# A nanobody interface on a Leptospiraceae nucleotidyl transferase domain

The surface covered by the binder was largely helical, with a short strand and several loop residues, including the target's N-terminus. It belonged to a polymerase nucleotidyl transferase domain-containing protein from a Leptospiraceae bacterium, and the binder was a nanobody of 112 residues. All structures and changes in binding described here were computed predictions, not experimental observations.

Target sequence: MIPPFNTHPLVRQYNDIKKYFRKYETDLSRERIHEFREYARLIDLANMHVAFDITGSLNFGMTVDQSDVDVVLYVHCDDHGLTECTRDNCGKFRDIETQILQTLIRAYAARRHDLQIIDCVNLTLLGHELDRGNAEADIVLRFAFYRSICRSINAALLRPYHLKLQNNSQLVEDLKPHLFAVFDGLCNSSQHRLSMRKYQERLRAMDVAIPDSILTQIRNHLDDFADYDRNEEVLGRLHE

Starting nanobody: EVQLVESGGGLVQAGGSLRLSCVASGIDIWDEEMAWYRQPPGNERDWVATIGLRGTQYADSVKGRFTVSRDNAKNTLYLQMNSLEPEDTATYYCWDEEDQIWGQGTLVTVSS

Modelled complex:
Amino acid sequence: MIPPFNTHPLVRQYNDIKKYFRKYETDLSRERIHEFREYARLIDLANMHVAFDITGSLNFGMTVDQSDVDVVLYVHCDDHGLTECTRDNCGKFRDIETQILQTLIRAYAARRHDLQIIDCVNLTLLGHELDRGNAEADIVLRFAFYRSICRSINAALLRPYHLKLQNNSQLVEDLKPHLFAVFDGLCNSSQHRLSMRKYQERLRAMDVAIPDSILTQIRNHLDDFADYDRNEEVLGRLHE
Amino acid sequence: EVQLVESGGGLVQAGGSLRLSCVASGIDIWDEEMAWYRQPPGNERDWVATIGLRGTQYADSVKGRFTVSRDNAKNTLYLQMNSLEPEDTATYYCWDEEDQIWGQGTLVTVSS
């Protein structure tokens, strides 16, 4: 599907820059993506369905040995009522996290602590809030954000939820101010600026001469919104 | 740069067959979730078929007539379309569900 928010210049810039870096995807990035695909495939054989949204350097294909692997987990869960999945309340989340760490540790040798599941999106709750058209639900905003910029594993699991969002024009319009404020804050964050510098350095270490046009696109992307203070409250919600 | 390029579209008579290709460059699609969509003239883009973790899936309107497949050595996705009907007339798009990348499209026209 075309992401419903890809008309915002910062979203388009982010994704265009990502596509450039993906052209030079590292072998380690390919391996990590393959491992998440294999996990999703294996657990599907046991009739448990998961999806992932990939963030950070892996999203850009720029993972190196020192890189953390940060992912969003999607799972159906009603074991604790219709509520958010947390490590405190959700055995399913904890069990999947343990399985992923055990599986990936065998592939990575001694690197078990490089992986973090940064969010667990309960698809059962997400479906409910999407059906209600609830633009005030944090889970809906987080889903819209991830679907706008993340690389996904087992995206077919997410398609029904993406369609619910895409086909609700009023929900999309209600979400836009919140989501665009989050993108503005992301593009102005020191973490994003540092990441863009690191990825450029990684390409140069690979003897890739980055064209001046791409360097200009990155600079313009990072400079478009210099006023950080207005976006700080929304960023706090997404980084919680 | 990362691209998906469709080809194989054209004019075909009702009852005929056509095979579409989608060649990927800049990414490796051999185990990614890939899909075909189509946009009939003056209409929205409709899902046609998916190939991914759970194998192949098809829209009811094409089930039994269309087959999605891929060739890993050529980094290419295919759509075999048999028993074509005038209502199959559309621009057909390749879609990478995981990276959310569209191809440019290839036009299929089915004449009665």

Numbering ran sequentially along each chain, without an antibody scheme. Each mutant was compared with the parent sequence, meaning the best design up to that point.

## CDR3 and the target's arginines

Carrying E97Y+D99V, the binder was predicted to bind far worse than the parent sequence. In CDR3, E97 had formed a salt bridge with target R159, and D99 with target R22 and R151. Neither tyrosine nor valine could supply that negative charge, and the mutant could not be placed reliably on the target.

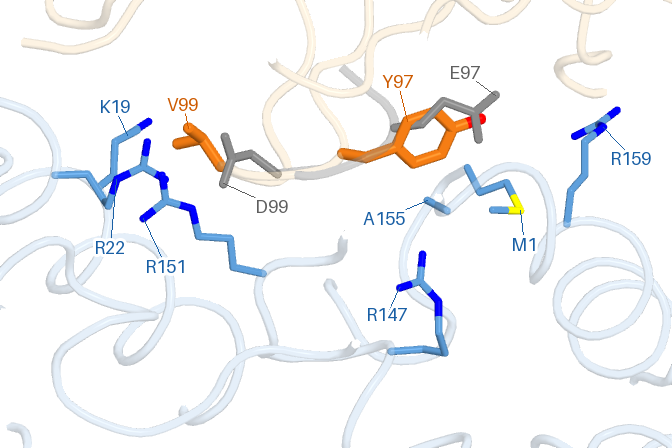
E97Y+D99V near target R22, R151 and R159, with old side chains in gray, new ones in orange and target residues in blue. Dashes in these pictures mark polar contacts in a single prediction; the text goes by what most predictions agree on, which may be fewer bonds.

Incorporating D99N alone sharply reduced predicted affinity. Asparagine preserved the size of aspartate but not the charge that had paired with target R22 and R151, and again no dependable pose emerged. The charge itself therefore appeared to matter.

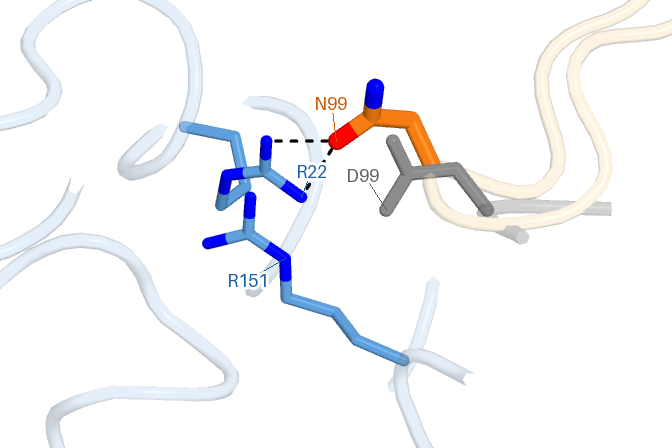
D99N beside target R22 and R151.

## Across the three loops

With G26W+R54G+W95V, predicted affinity increased, and this mutant became the parent sequence. In CDR1, W26 packed against target K23, which glycine had only grazed. G54 in CDR2 gave up a salt bridge to target D44 and a hydrogen bond to target H49, while V95 in CDR3 lost the packing against target M1. The binder shifted, bringing framework Y37 against target R159 and L163, and framework E44 against target N167. The new packing may have outweighed the losses, but no single substitution could be credited.

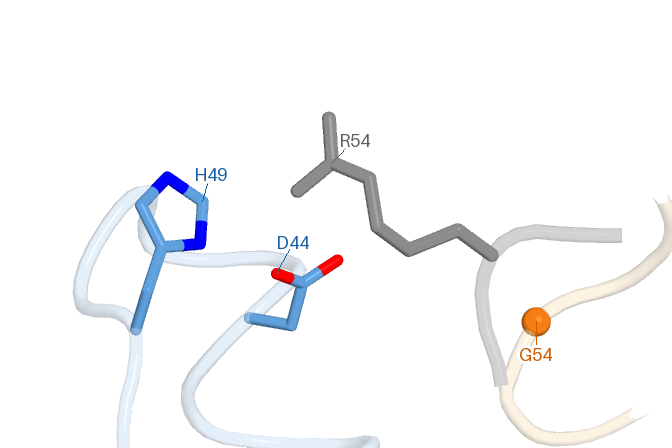
R54G beside target D44 and H49.

When the binder acquired D31E, the modelled complex was about as stable as before, and the substitution was not kept. This CDR1 position retained its salt bridge, packing and backbone hydrogen bond with target R37. The longer glutamate added a hydrogen bond to target H34, without evident benefit.

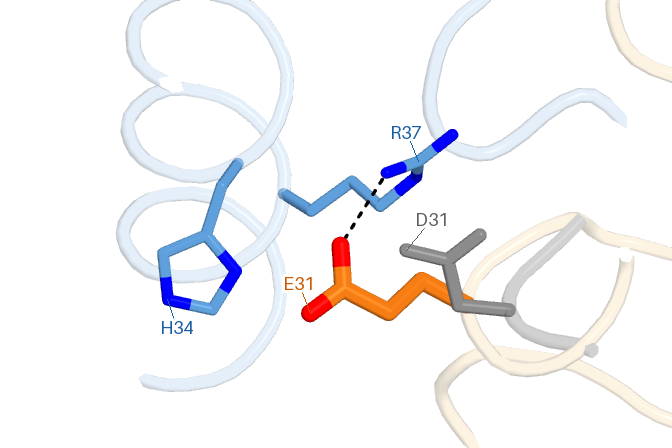
D31E beside target H34 and R37.

Carrying E98Y, the binder was expected to bind much more weakly than the parent sequence. E98 in CDR3 had formed salt bridges with target R37 and R151 and a main-chain hydrogen bond with target S152. Tyrosine packed against these residues and hydrogen-bonded to target R37, but the salt bridges and main-chain pairing disappeared, as did the salt bridge of binder D31. New contacts with target K19 and Y20 evidently did not compensate.

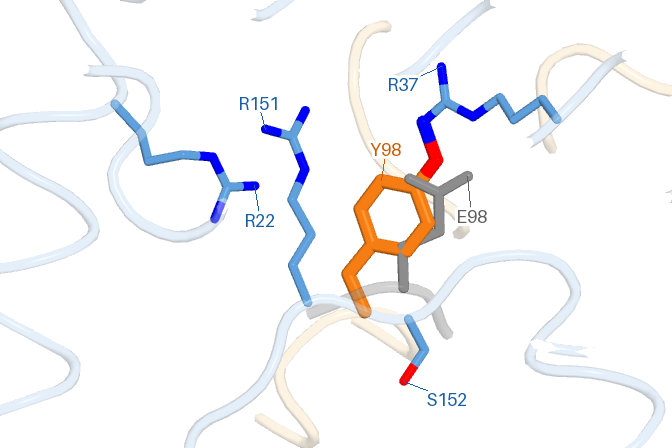
E98Y among target R37, R151 and S152.

Incorporating T50E+Q100T+I101Q greatly lowered computed affinity. Binder E50 replaced a hydrogen bond to target R159 with a salt bridge, T100 largely lost the packing against target H162, and Q101 exchanged packing against target K19 for a hydrogen bond. Lost packing may have cost more than the polar contacts returned, although the three effects were not separable.

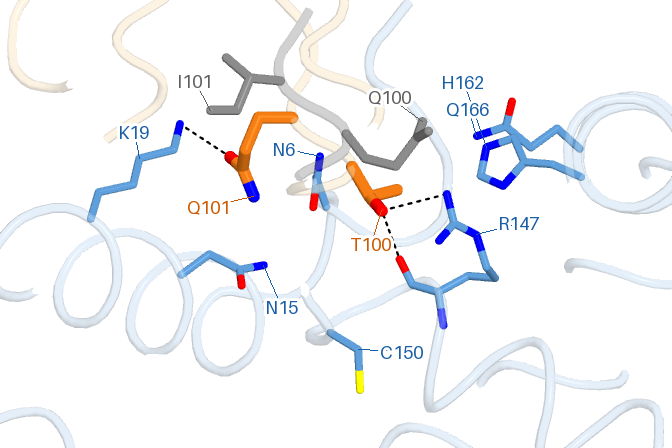
Q100T+I101Q near target K19, R147 and H162.

## CDR2 and CDR1

With L53W, predicted affinity rose, and the substitution was carried forward. Leucine in CDR2 had lain against target R37, A40, R41 and N154, whereas tryptophan rested against R41 alone; framework Y93 also gained contact with target M1. An indole ring can stack favorably on arginine, which might account for the gain despite the narrower contact.

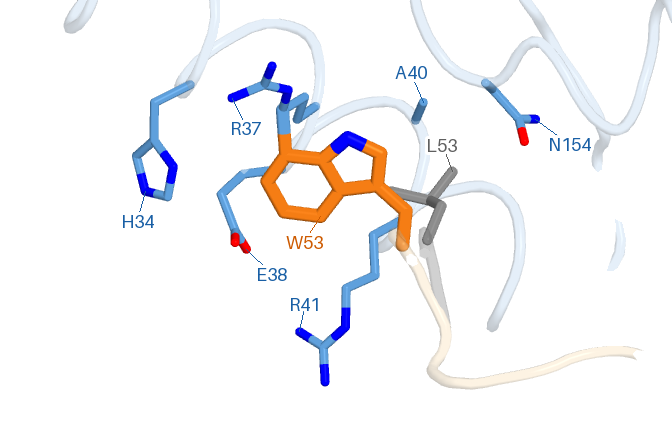
L53W near target R37, A40, R41 and N154.

Once the binder acquired E32K, the modelled complex remained about as stable, and the parent sequence was retained. The salt bridge from binder E32 to target R22 gave way to a positive charge close to target R22 and R151. The contacts did not explain why this was tolerated.

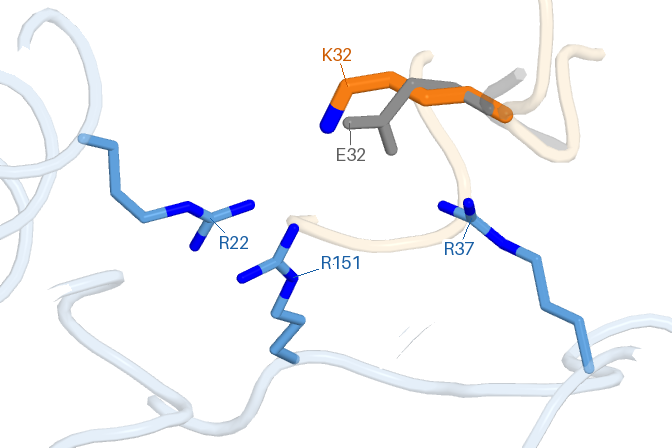
E32K near target R22, R37 and R151.

## CDR3 and CDR1

Carrying E97M+Q100Y, the binder was predicted to bind far worse. M97 packed against target A155 instead of forming a salt bridge with target R159; binder T50 also lost its bond to that arginine, and the framework lost contact with target N167. Binder Y100 still packed against target P3 and H162, with its hydrogen bond moved from H162 to R147. The missing charge was a plausible cause, though not an isolated one.

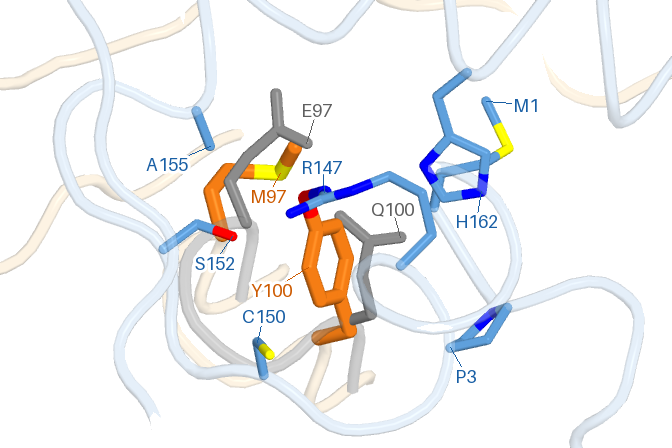
E97M+Q100Y near target P3, R147, A155 and H162.

Incorporating E32I+E98Y reduced predicted affinity. Binder I32 lost the salt bridge to target R22, Y98 lost that to target R37, and D99 lost that to target K18. This time tyrosine preserved the main-chain bond to target S152 and packed against target I33, R151 and S152, but it again seemed a poor replacement for an acid among arginines.

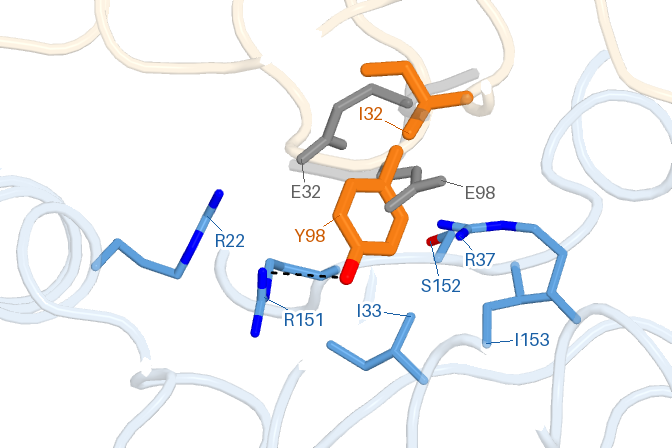
E32I+E98Y near target R22, I33, R37, R151 and S152.

With D31N+E97Q, computed affinity fell steeply. Binder N31 hydrogen-bonded to target R37 but lost the salt bridge, while Q97 scarcely reached target R159, and binder T50 again lost its bond there. Since both amides resembled the acids in size, lost charge was the likely explanation.

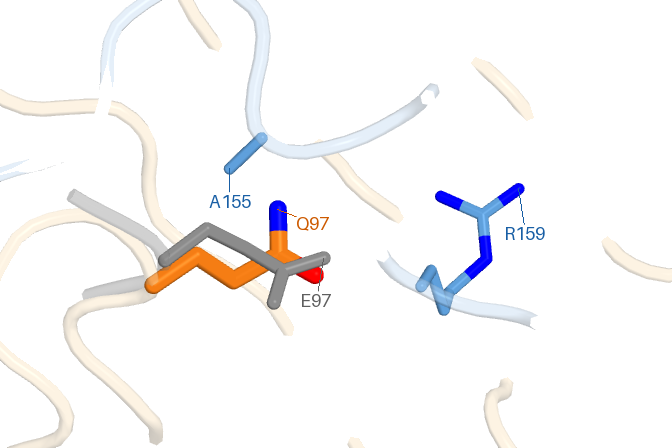
E97Q beside target A155 and R159.

When the binder acquired D31E+Q100H, the modelled complex became more stable, and this mutant became the parent sequence. Binder Q100 had contacted target P3 and H162; histidine packed against target R147 and H162 and hydrogen-bonded to R147 and S152. Binder E31 left target R37 for a salt bridge with target R30, despite the like charge of target E25 nearby. Binder W26 moved from target K23 to I214, and binder V2 and I27 gained contacts with target D16 and K19, respectively. The earlier neutrality of D31E pointed to the compact, polar histidine ring as the source of the gain, but only tentatively, because the parent sequence and E31's partners had changed.

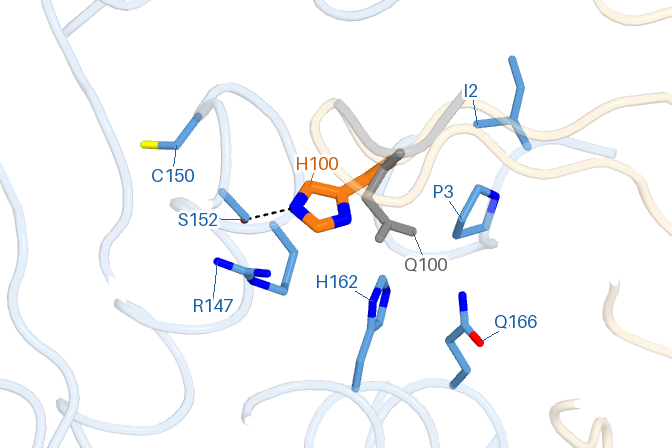
Q100H near target R147, S152 and H162.

## Around target K19 and R22

Carrying D96F, the binder was expected to bind far more weakly than the parent sequence. D96 in CDR3 had formed a salt bridge with target K19, whereas phenylalanine found no lasting partner. The binder shifted, and its V2, W26 and I27 lost their recently gained contacts, suggesting that the aspartate had helped to set its orientation.

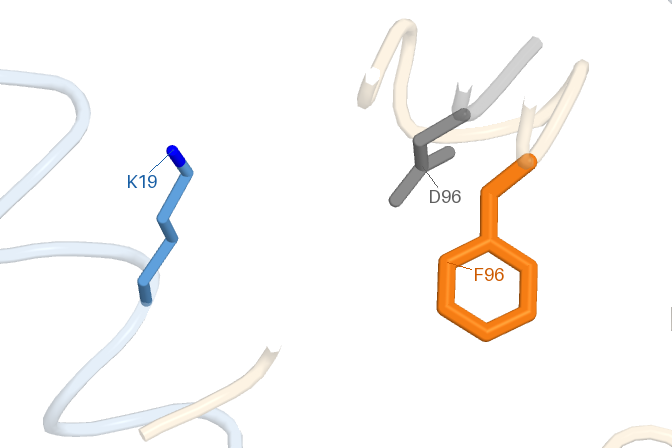
D96F beside target K19.

Incorporating E98V+D99Y severely reduced predicted affinity. Binder E98 had paired with target R37 and R151, and D99 with target K18, K19 and R22. No reliable pose was found without these acids, consistent with the earlier losses at each position.

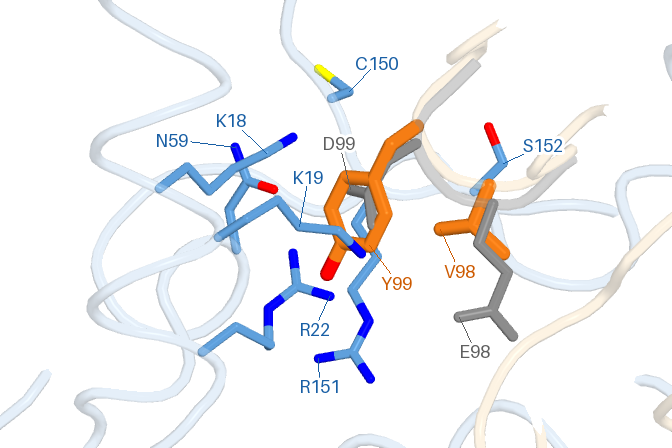
E98V+D99Y laid onto the pose of the parent sequence, near target K18, K19, R22, R151 and S152.

With E32Q, predicted affinity decreased. Binder E32 had formed salt bridges with target K19 and R22, whereas glutamine only brushed the surface, and binder V2 and W26 also lost contacts. Charge alone could not explain this, since lysine had been tolerated here earlier; the position may have mattered more once it engaged target K19.

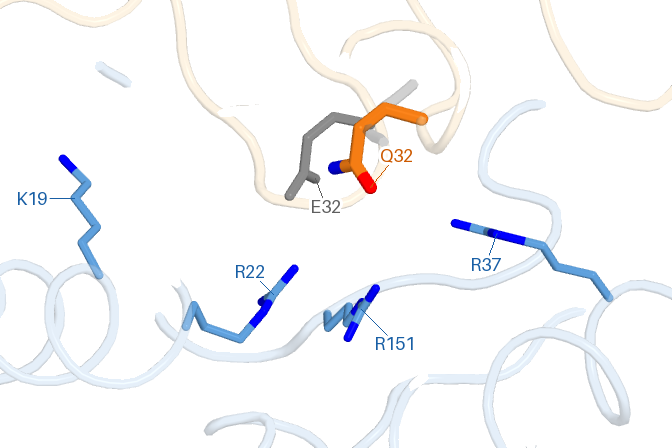
E32Q near target K19, R22, R37 and R151.

## The whole interface

The best design carried G26W+D31E+L53W+R54G+W95V+Q100H. Its interface was modelled with confidence, and it was predicted to bind far better than the starting nanobody.

Final nanobody: EVQLVESGGGLVQAGGSLRLSCVASWIDIWEEEMAWYRQPPGNERDWVATIGWGGTQYADSVKGRFTVSRDNAKNTLYLQMNSLEPEDTATYYCVDEEDHIWGQGTLVTVSS

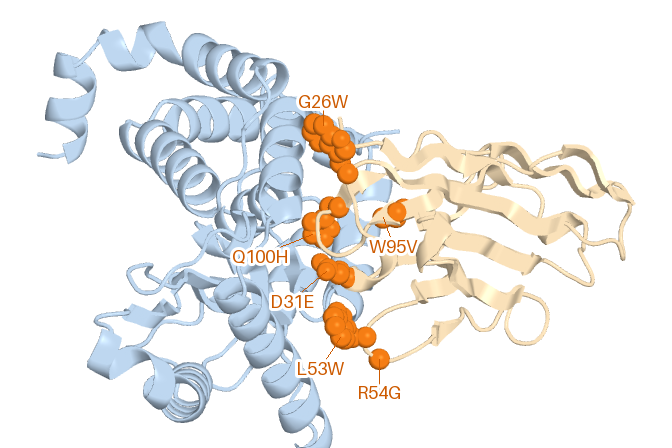
The final complex, with the target in pale blue, the binder in pale orange and side chains differing from the start as orange spheres.

Overall, the predictions favored an acidic CDR3 facing the target's lysines and arginines: D96 against target K19, E97 against target R159, E98 against target R37 and R151, and D99 against target K18, K19 and R22. Single substitutions supported this at binder positions 96, 98 and 99, whereas E97 was changed only in combination. Around this core, they favored tryptophan at binder position 53 and, less certainly, tryptophan at 26 and histidine at 100, with smaller residues accommodated at 54 and 95 and glutamate retained at 32. The change to avoid was replacing a CDR3 acid with an aromatic, aliphatic or amide side chain, even one that offered new packing.